Client: The target is tRNA 2-thiouridine synthesizing protein A, with this sequence: MDETSVTEVDVRGLRCPLPALRTLKALRRAPAGGVLNVLADDPLARIDVPNAAREAGAELLAIRPEGAGLSFLIRSAGPNSDPRA

The starting minibinder is: SSKEFEDIVDLLYKVQDKFESPKLLRAVKFLLSALFYENGGDEDYNIENVDWAYYFKDEDVEEELEEARDEIDKLVKAGVKTLKDLIDFIKKLA

This is the structural model for those sequences.
């Protein structure tokens, strides 16, 4: 396997906007191509986490059920990939 | 309840690109979540009753939370005081 390690970001139990903000911060710190597994159970996470990925210029790879919530797999674009247009 | 919340979330998803800034969108999502979580979606629930201290326990994102709260304060000054007001605000973007 030539994939980089997957970093777990556990934001279950947190309400909007905390899951999105922590996801955004983690993506901005991750190396380019690094993958985060974000765990969230807030009802808005289906919108919040993908929007955080888009804000960071990252790629949402998958959304999967995980216990009572969801798992979001996101590939980082790297620490300095803030899309300021 | 749960279905009503999902319907509003779907509407927000459809109009999210019409927001003037990412900060305003984040503030609207924050407020929507707080209002539904605190009181189950009662349209008359007042924003002033939200338990802000719960959210500001997260020191890791304190600056981002302060920015969202500033945007919420602007919405309140513009007349968005209840969940109904917030839903109407979102619908006007549609």
């Amino acid at each position: 396997m030539d994939e980089t390690s997957v970093t777990e970001v556990d934001v279950r139990g947190l309400r909007c906007p905390l899951p999105a903000l922590r996801t955004l911060k983690a993506l901005r710190r991750a190396p380019a191509g690094g993958v985060l597994n974000v765990l969230a159970d807030d009802p808005l996470a289906r919108i919040d986490v993908p929007n955080a990925a888009r804000e960071a210029g990252a790629e949402l790879l998958a959304i999967r059920p995980e216990g009572a919530g969801l798992s979001f797999l996101i590939r980082s674009a790297g620490p300095n990939s803030d899309p300021r247009a | 309840s749960s279905k009503e919340f999902e319907d509003i979330v779907d509407l927000l998803y459809k109009v999210q690109d019409k927001f003037e800034s990412p900060k305003l969108l984040r503030a609207v999502k924050f407020l929507l979540s707080a209002l539904f979580y605190e009181n189950g979606g009662d349209e008359d629930y007042n924003i002033e009753n939200v338990d802000w201290a719960y959210y500001f326990k997260d020191e890791d994102v304190e600056e981002e939370l302060e920015e969202a709260r500033d945007e919420i304060d602007k919405l309140v000054k513009a007349g968005v005081k209840t969940l109904k007001d917030l839903i109407d605000f979102i619908k006007k973007l549609a």

Consultant: All the structures and effects on binding that follow are computed with a model, not measured.

Client: The first design is p.Gln16Ser. The binder's Gln16, in helix 1, hydrogen bonds to the target's Asn51. What happens?

Consultant: It is predicted to be tolerated. The pose is too uncertain to show whether the shorter serine replaces that bond. The template, meaning the best design so far, remains the starting sequence.

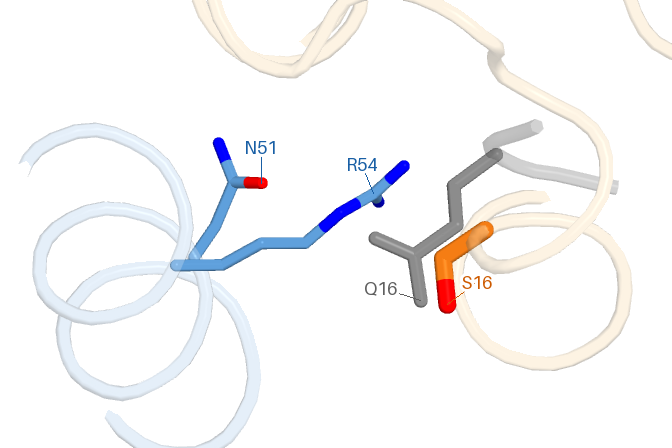
p.Gln16Ser near the target's Asn51 and Arg54, with the old side chain gray, the new one orange and target residues blue. Each close-up shows one of several predicted models, with close polar atoms joined by dashes; the description keeps to bonds found in a majority of the models.

Client: What about p.Ser33Asn/p.Glu64Asp? Ser33 in helix 2 rests against the target's Cys16, and Glu64 in helix 4 against its Leu21.

Consultant: The modelled interaction is about as strong as before, so neither is kept. Asn33 only grazes the target's Arg15 and Cys16, while Asp64 stays on Leu21 and adds a salt bridge to Lys25. The binder's Asp17 pairs with the target's Arg54, but its Phe5 and Leu65 lose some packing. Gains and losses may cancel.

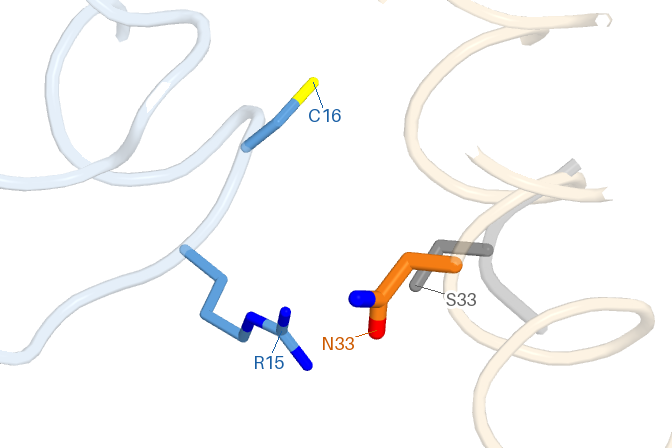
p.Ser33Asn beside the target's Arg15 and Cys16.

Client: And p.Tyr13Trp, where the helix 1 tyrosine lies against the target's Ile47?

Consultant: Predicted binding is essentially unchanged, and the template stays. The larger ring brings no evident benefit, though its contacts cannot be read reliably.

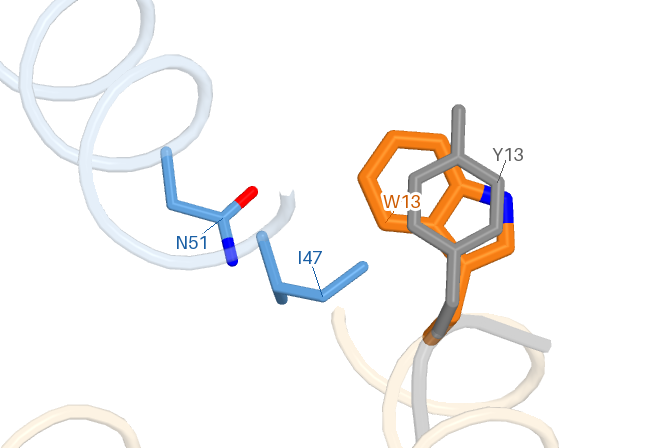
p.Tyr13Trp with the target's Ile47 and Asn51.

Client: p.Lys3Glu reverses a charge early in helix 1, at a residue with no stable target contact.

Consultant: That is predicted to be neutral and is not adopted. The pose is uncertain, but the charge probably sits too far from the target to matter.

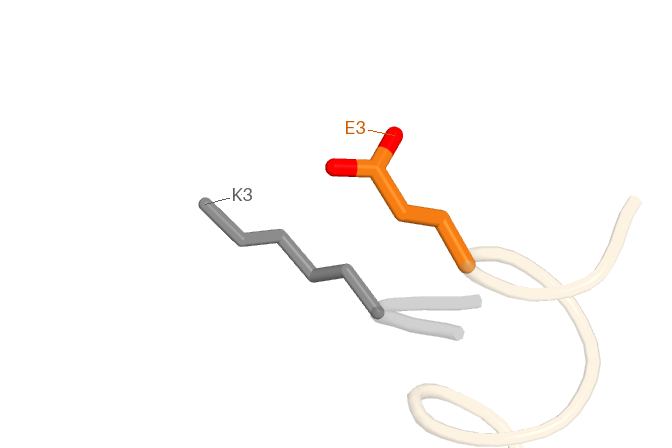
p.Lys3Glu, with no target residue close enough to draw.

Client: How does p.Phe5His fare? Phe5, also in helix 1, covers the target's Pro43 and Leu44.

Consultant: The mutation is predicted to be tolerated, without displacing the template. Histidine's placement is unclear, but the result suggests that a smaller, more polar ring can serve here.

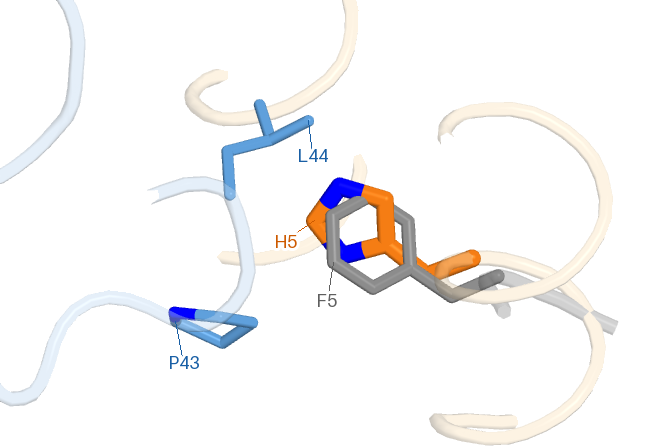
p.Phe5His next to the target's Pro43 and Leu44.

Client: Next is p.Asp17Asn in helix 1. In the template, Asp17 has no lasting contact with the target.

Consultant: It is predicted to strengthen binding, and this design becomes the template. Asn17 makes no lasting contact either, but the binder's Ser33 gains a hydrogen bond to the backbone of the target's Cys16. Removing a negative charge may act indirectly; the local contacts don't explain the gain.

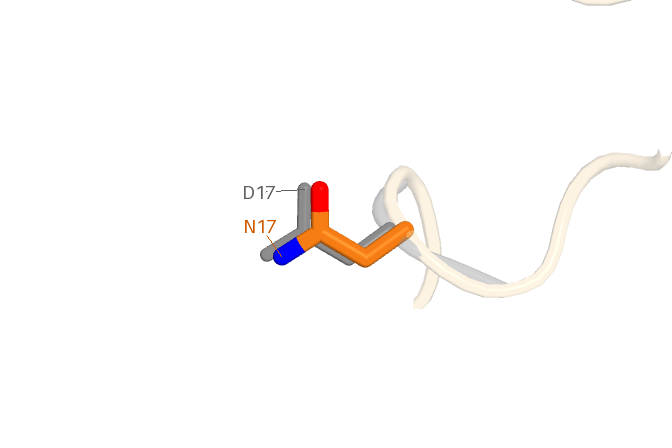
p.Asp17Asn, with no target residue within drawing range.

Client: What of p.Leu12Phe/p.Glu59Leu? In this template, Leu12 in helix 1 touches the target's Ile47. Glu59, in a loop, lies against the target's Leu18 and forms a salt bridge with its Arg22.

Consultant: The modelled interaction gets much weaker, and the pair is dropped. No dependable pose emerges. Leucine cannot pair with arginine, and phenylalanine may crowd Ile47, but either mutation could be responsible.

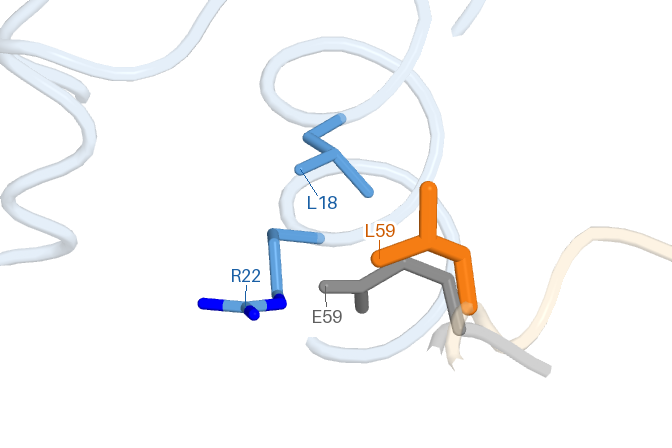
p.Glu59Leu near the target's Leu18 and Arg22.

Client: And p.Leu12Phe/p.Tyr37Phe? Besides Leu12 on the target's Ile47, this alters Tyr37 in helix 2, which leans on the target's Arg15 and hydrogen bonds to its Asp42.

Consultant: This is predicted to weaken binding, so it is set aside too. The pose is unreliable, though phenylalanine lacks the hydroxyl needed to bond with Asp42. Both weakened designs share Phe12, which makes it suspect, but neither isolates it.

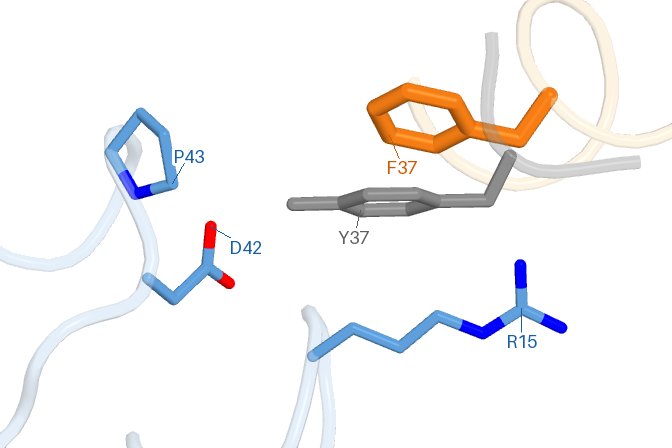
p.Tyr37Phe among the target's Arg15, Asp42 and Pro43.

Client: Take p.Leu25Ile. Leu25, in helix 2, just brushes the target's Ile47 and Asn51.

Consultant: It is predicted to be severely damaging, and leucine stays. The variant has no trustworthy pose, and such light contacts don't explain the size of the loss. Isoleucine branches next to the backbone, which may disturb the helix or its fit within the binder.

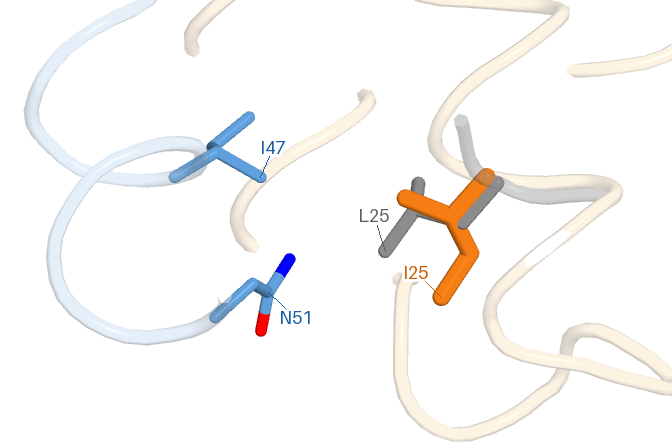
p.Leu25Ile facing the target's Ile47 and Asn51.

Client: What does p.Phe5Pro do, replacing the ring that lies over the target's Pro43 and Leu44?

Consultant: Predicted binding weakens sharply, so the template holds. The binder cannot be placed with confidence. Proline lacks a backbone amide hydrogen and may distort the start of helix 1, which histidine need not do.

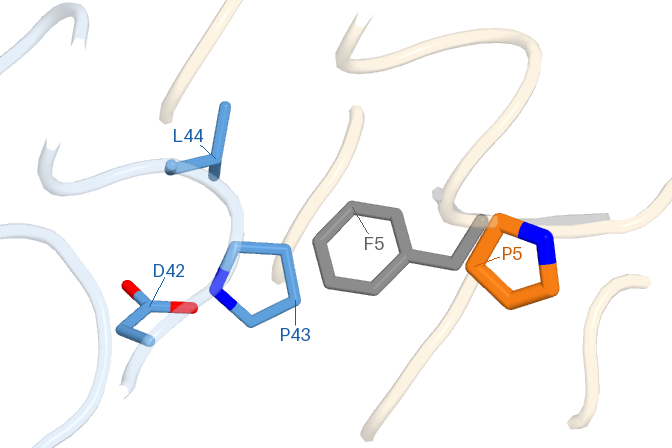
p.Phe5Pro by the target's Asp42, Pro43 and Leu44.

Client: And p.Phe5Met, at that same contact with Pro43 and Leu44?

Consultant: The modelled interaction gets weaker, and methionine is not kept. Met5 has no persistent target contact, and the binder's Tyr37 loses its hydrogen bond to the target's Asp42. Since histidine is tolerated, a flat ring may suit this position better than a flexible chain, however hydrophobic.

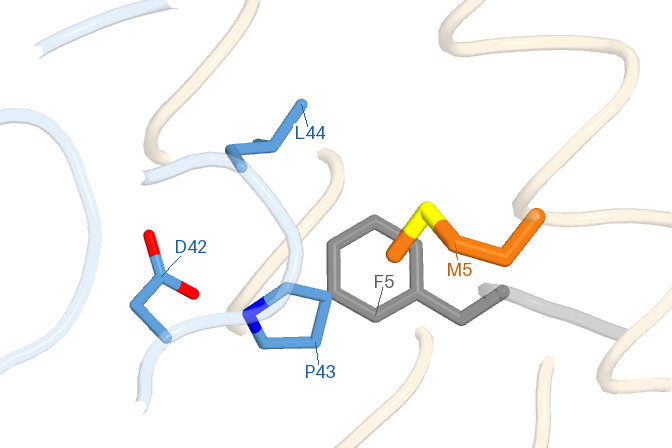
p.Phe5Met with the target's Asp42, Pro43 and Leu44.

Client: Now p.Tyr37Leu/p.Glu64Asp. Tyr37 meets the target's Arg15 and Asp42, and Glu64 meets its Leu21.

Consultant: The combination is predicted to be damaging and is left behind. Leu37 still touches Arg15 and Asp64 still touches Leu21, but the hydrogen bond to Asp42 is gone, as is the binder's Ser33 bond to the target's Cys16 backbone. Asp64 also appears in an earlier neutral pair, so I suspect the lost polar group at 37, without being able to separate them.

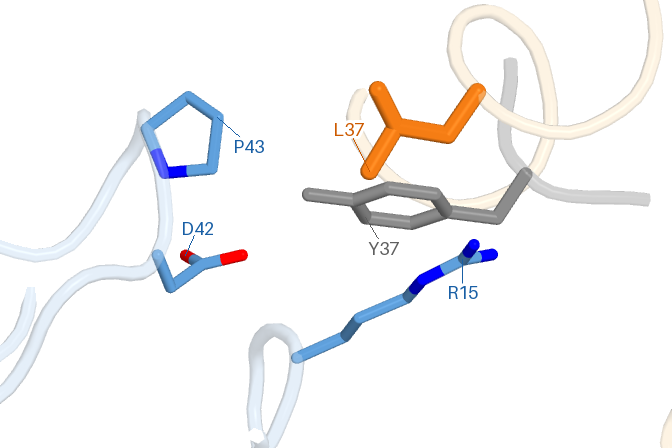
p.Tyr37Leu near the target's Arg15, Asp42 and Pro43.

Client: How about p.Lys29Leu? Lys29, in helix 2, lies against the target's Ile47 and Asp48 and forms a salt bridge with the latter.

Consultant: It is predicted to strengthen binding greatly, and becomes the new template. Leu29 gives up the salt bridge, keeps touching both residues and also reaches the target's Leu44. Nearby, the binder's Pro22 gains a backbone hydrogen bond to the target's Asn51 and contact with Glu55, while the binder's Lys23 pairs with that glutamate. Leu44 and Ile47 form a greasy patch, and covering it with leucine probably pays better than holding a charged group there.

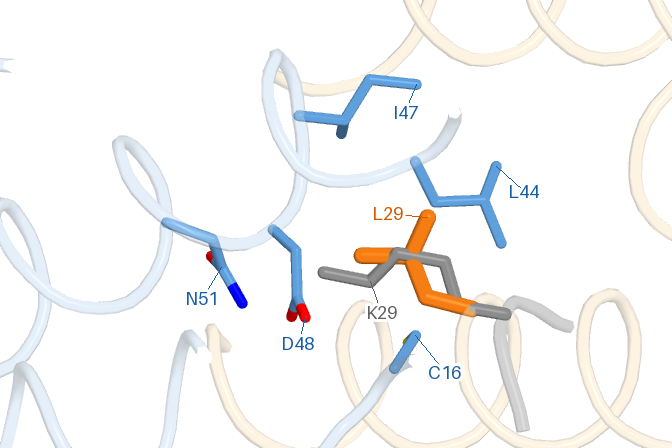
p.Lys29Leu amid the target's Cys16, Leu44, Ile47, Asp48 and Asn51.

Client: Then p.Ala78Gln, in helix 4, where the alanine makes no consistent target contact?

Consultant: The modelled interaction holds level, so alanine stays. Gln78 doesn't engage the target either, presumably because it lies away from the interface.

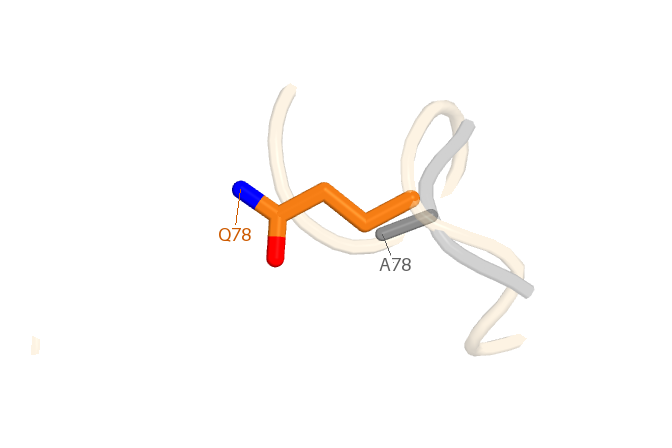
p.Ala78Gln, with no target residue near enough to show.

Client: What about p.Tyr37Gln? In the current template, Tyr37 rests on the target's Arg15 without a steady bond to Asp42.

Consultant: It is predicted to be tolerated, with no gain to carry forward. Gln37 keeps the Arg15 contact and hydrogen bonds to Asp42. Set beside the designs containing phenylalanine or leucine here, this suggests that a polar tip matters more than a ring, although both of those carry another mutation.

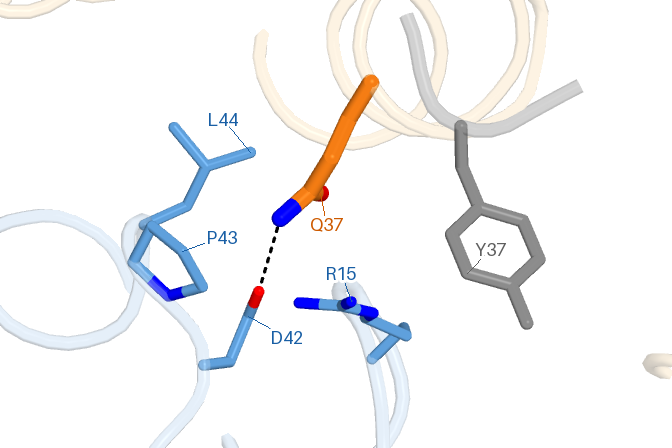
p.Tyr37Gln with the target's Arg15, Asp42, Pro43 and Leu44.

Client: And p.Arg26Gln? Arg26, in helix 2, lies along the target's Pro17 and Leu21 and forms a salt bridge with its Glu55.

Consultant: Predicted binding stays about the same, and arginine is retained. Gln26 only skims the target's Pro17, Ala20, Leu21 and Asn51. The binder's Pro22 picks up the target's Arg54, while its Leu65 loses the target's Leu18. The salt bridge seems dispensable, perhaps because the binder's Lys23 also pairs with Glu55.

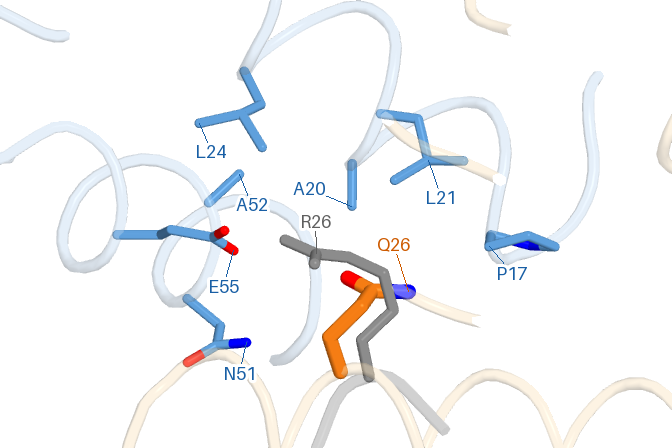
p.Arg26Gln surrounded by the target's Pro17, Ala20, Leu21, Asn51 and Glu55.

Client: Consider p.Val61Ile. This loop valine sits against the target's Leu21 and Arg22.

Consultant: The effect is predicted to be neutral, leaving the template as it is. Ile61 keeps those contacts and reaches the target's Lys25. Other contacts form, including a salt bridge from the binder's Glu67 to the target's Arg28, but the binder's Asp58 and Leu65 leave the target's Leu18, and its Arg26 leaves Pro17. The extra bulk appears to trade one set of contacts for another.

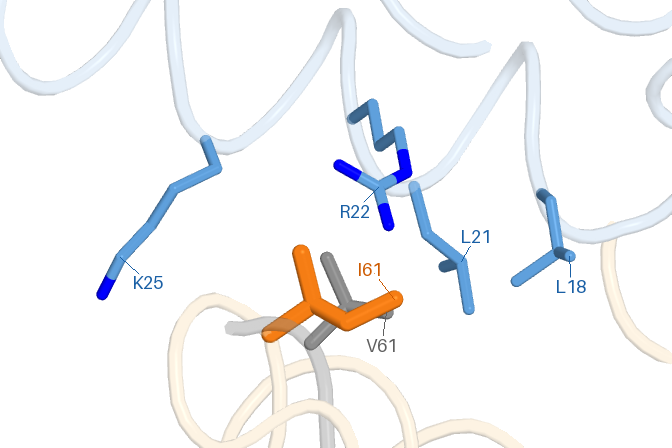
p.Val61Ile beside the target's Leu18, Leu21, Arg22 and Lys25.

Client: What happens with p.Phe5His/p.Trp52Phe? Phe5 covers the target's Pro43 and Leu44, while Trp52, in a binder loop, has no stable target contact.

Consultant: The pair is predicted to be advantageous and becomes the template. Neither new residue holds a target contact. However, the binder's Leu29 now touches the target's Cys16, and its Tyr54 touches Leu18 and hydrogen bonds to the Arg15 backbone. The binder may settle better against this stretch of the target. His5 alone is neutral in the starting sequence, but the background differs here, so neither mutation can take the credit.

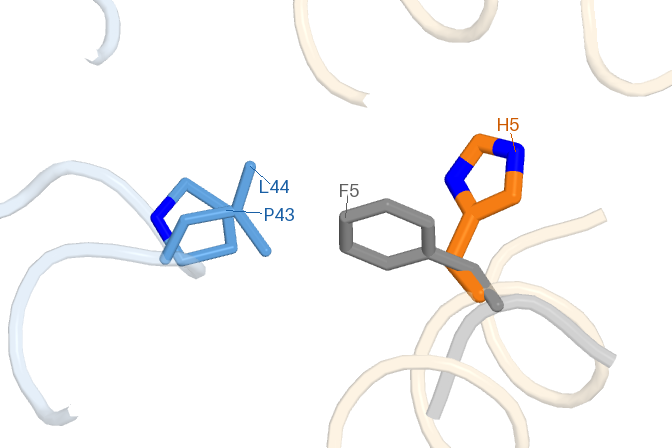
p.Phe5His opposite the target's Pro43 and Leu44.

Client: Which design is best overall?

Consultant: That one, carrying p.Phe5His/p.Asp17Asn/p.Lys29Leu/p.Trp52Phe. It is predicted to bind far more strongly than the starting design, and its interface is modelled with confidence. Its sequence is: SSKEHEDIVDLLYKVQNKFESPKLLRAVLFLLSALFYENGGDEDYNIENVDFAYYFKDEDVEEELEEARDEIDKLVKAGVKTLKDLIDFIKKLA

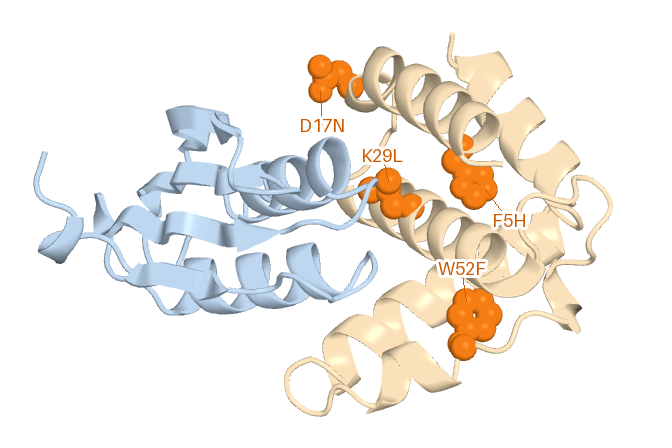
The final complex, with the target pale blue, the binder pale orange and the side chains that differ from the start as orange spheres.

Client: So what does this target want from a binder?

Consultant: The predictions favor nonpolar cover for two patches. The target's Leu44 and Ile47 are met by the binder's Val9, Leu12, Tyr13, Leu25, Leu29 and Leu32, with leucine at 29 the clearest gain, even at the cost of a salt bridge. The target's Pro17, Leu18 and Leu21 are covered by the binder's Phe30, Tyr55, Val61 and Leu65, though most of these are never varied.

Around those patches, the modelled interface uses polar partners. The binder's Ser33 and Tyr54 bond to the target's backbone at Cys16 and Arg15, and position 37 seems to want a hydrogen bond donor for Asp42, either tyrosine or glutamine. Acidic binder residues at 10, 58 and 60 face the target's Arg46, Arg22 and Lys25, and basic ones at 23 and 26 face Glu55, although glutamine also serves at 26. Away from direct contact, asparagine is preferred to aspartate at 17.

The predictions argue against isoleucine at 25 and proline or methionine at 5. Less firmly, because these mutations only come in pairs, they argue against phenylalanine at 12, leucine in place of Glu59, and a purely nonpolar side chain at 37.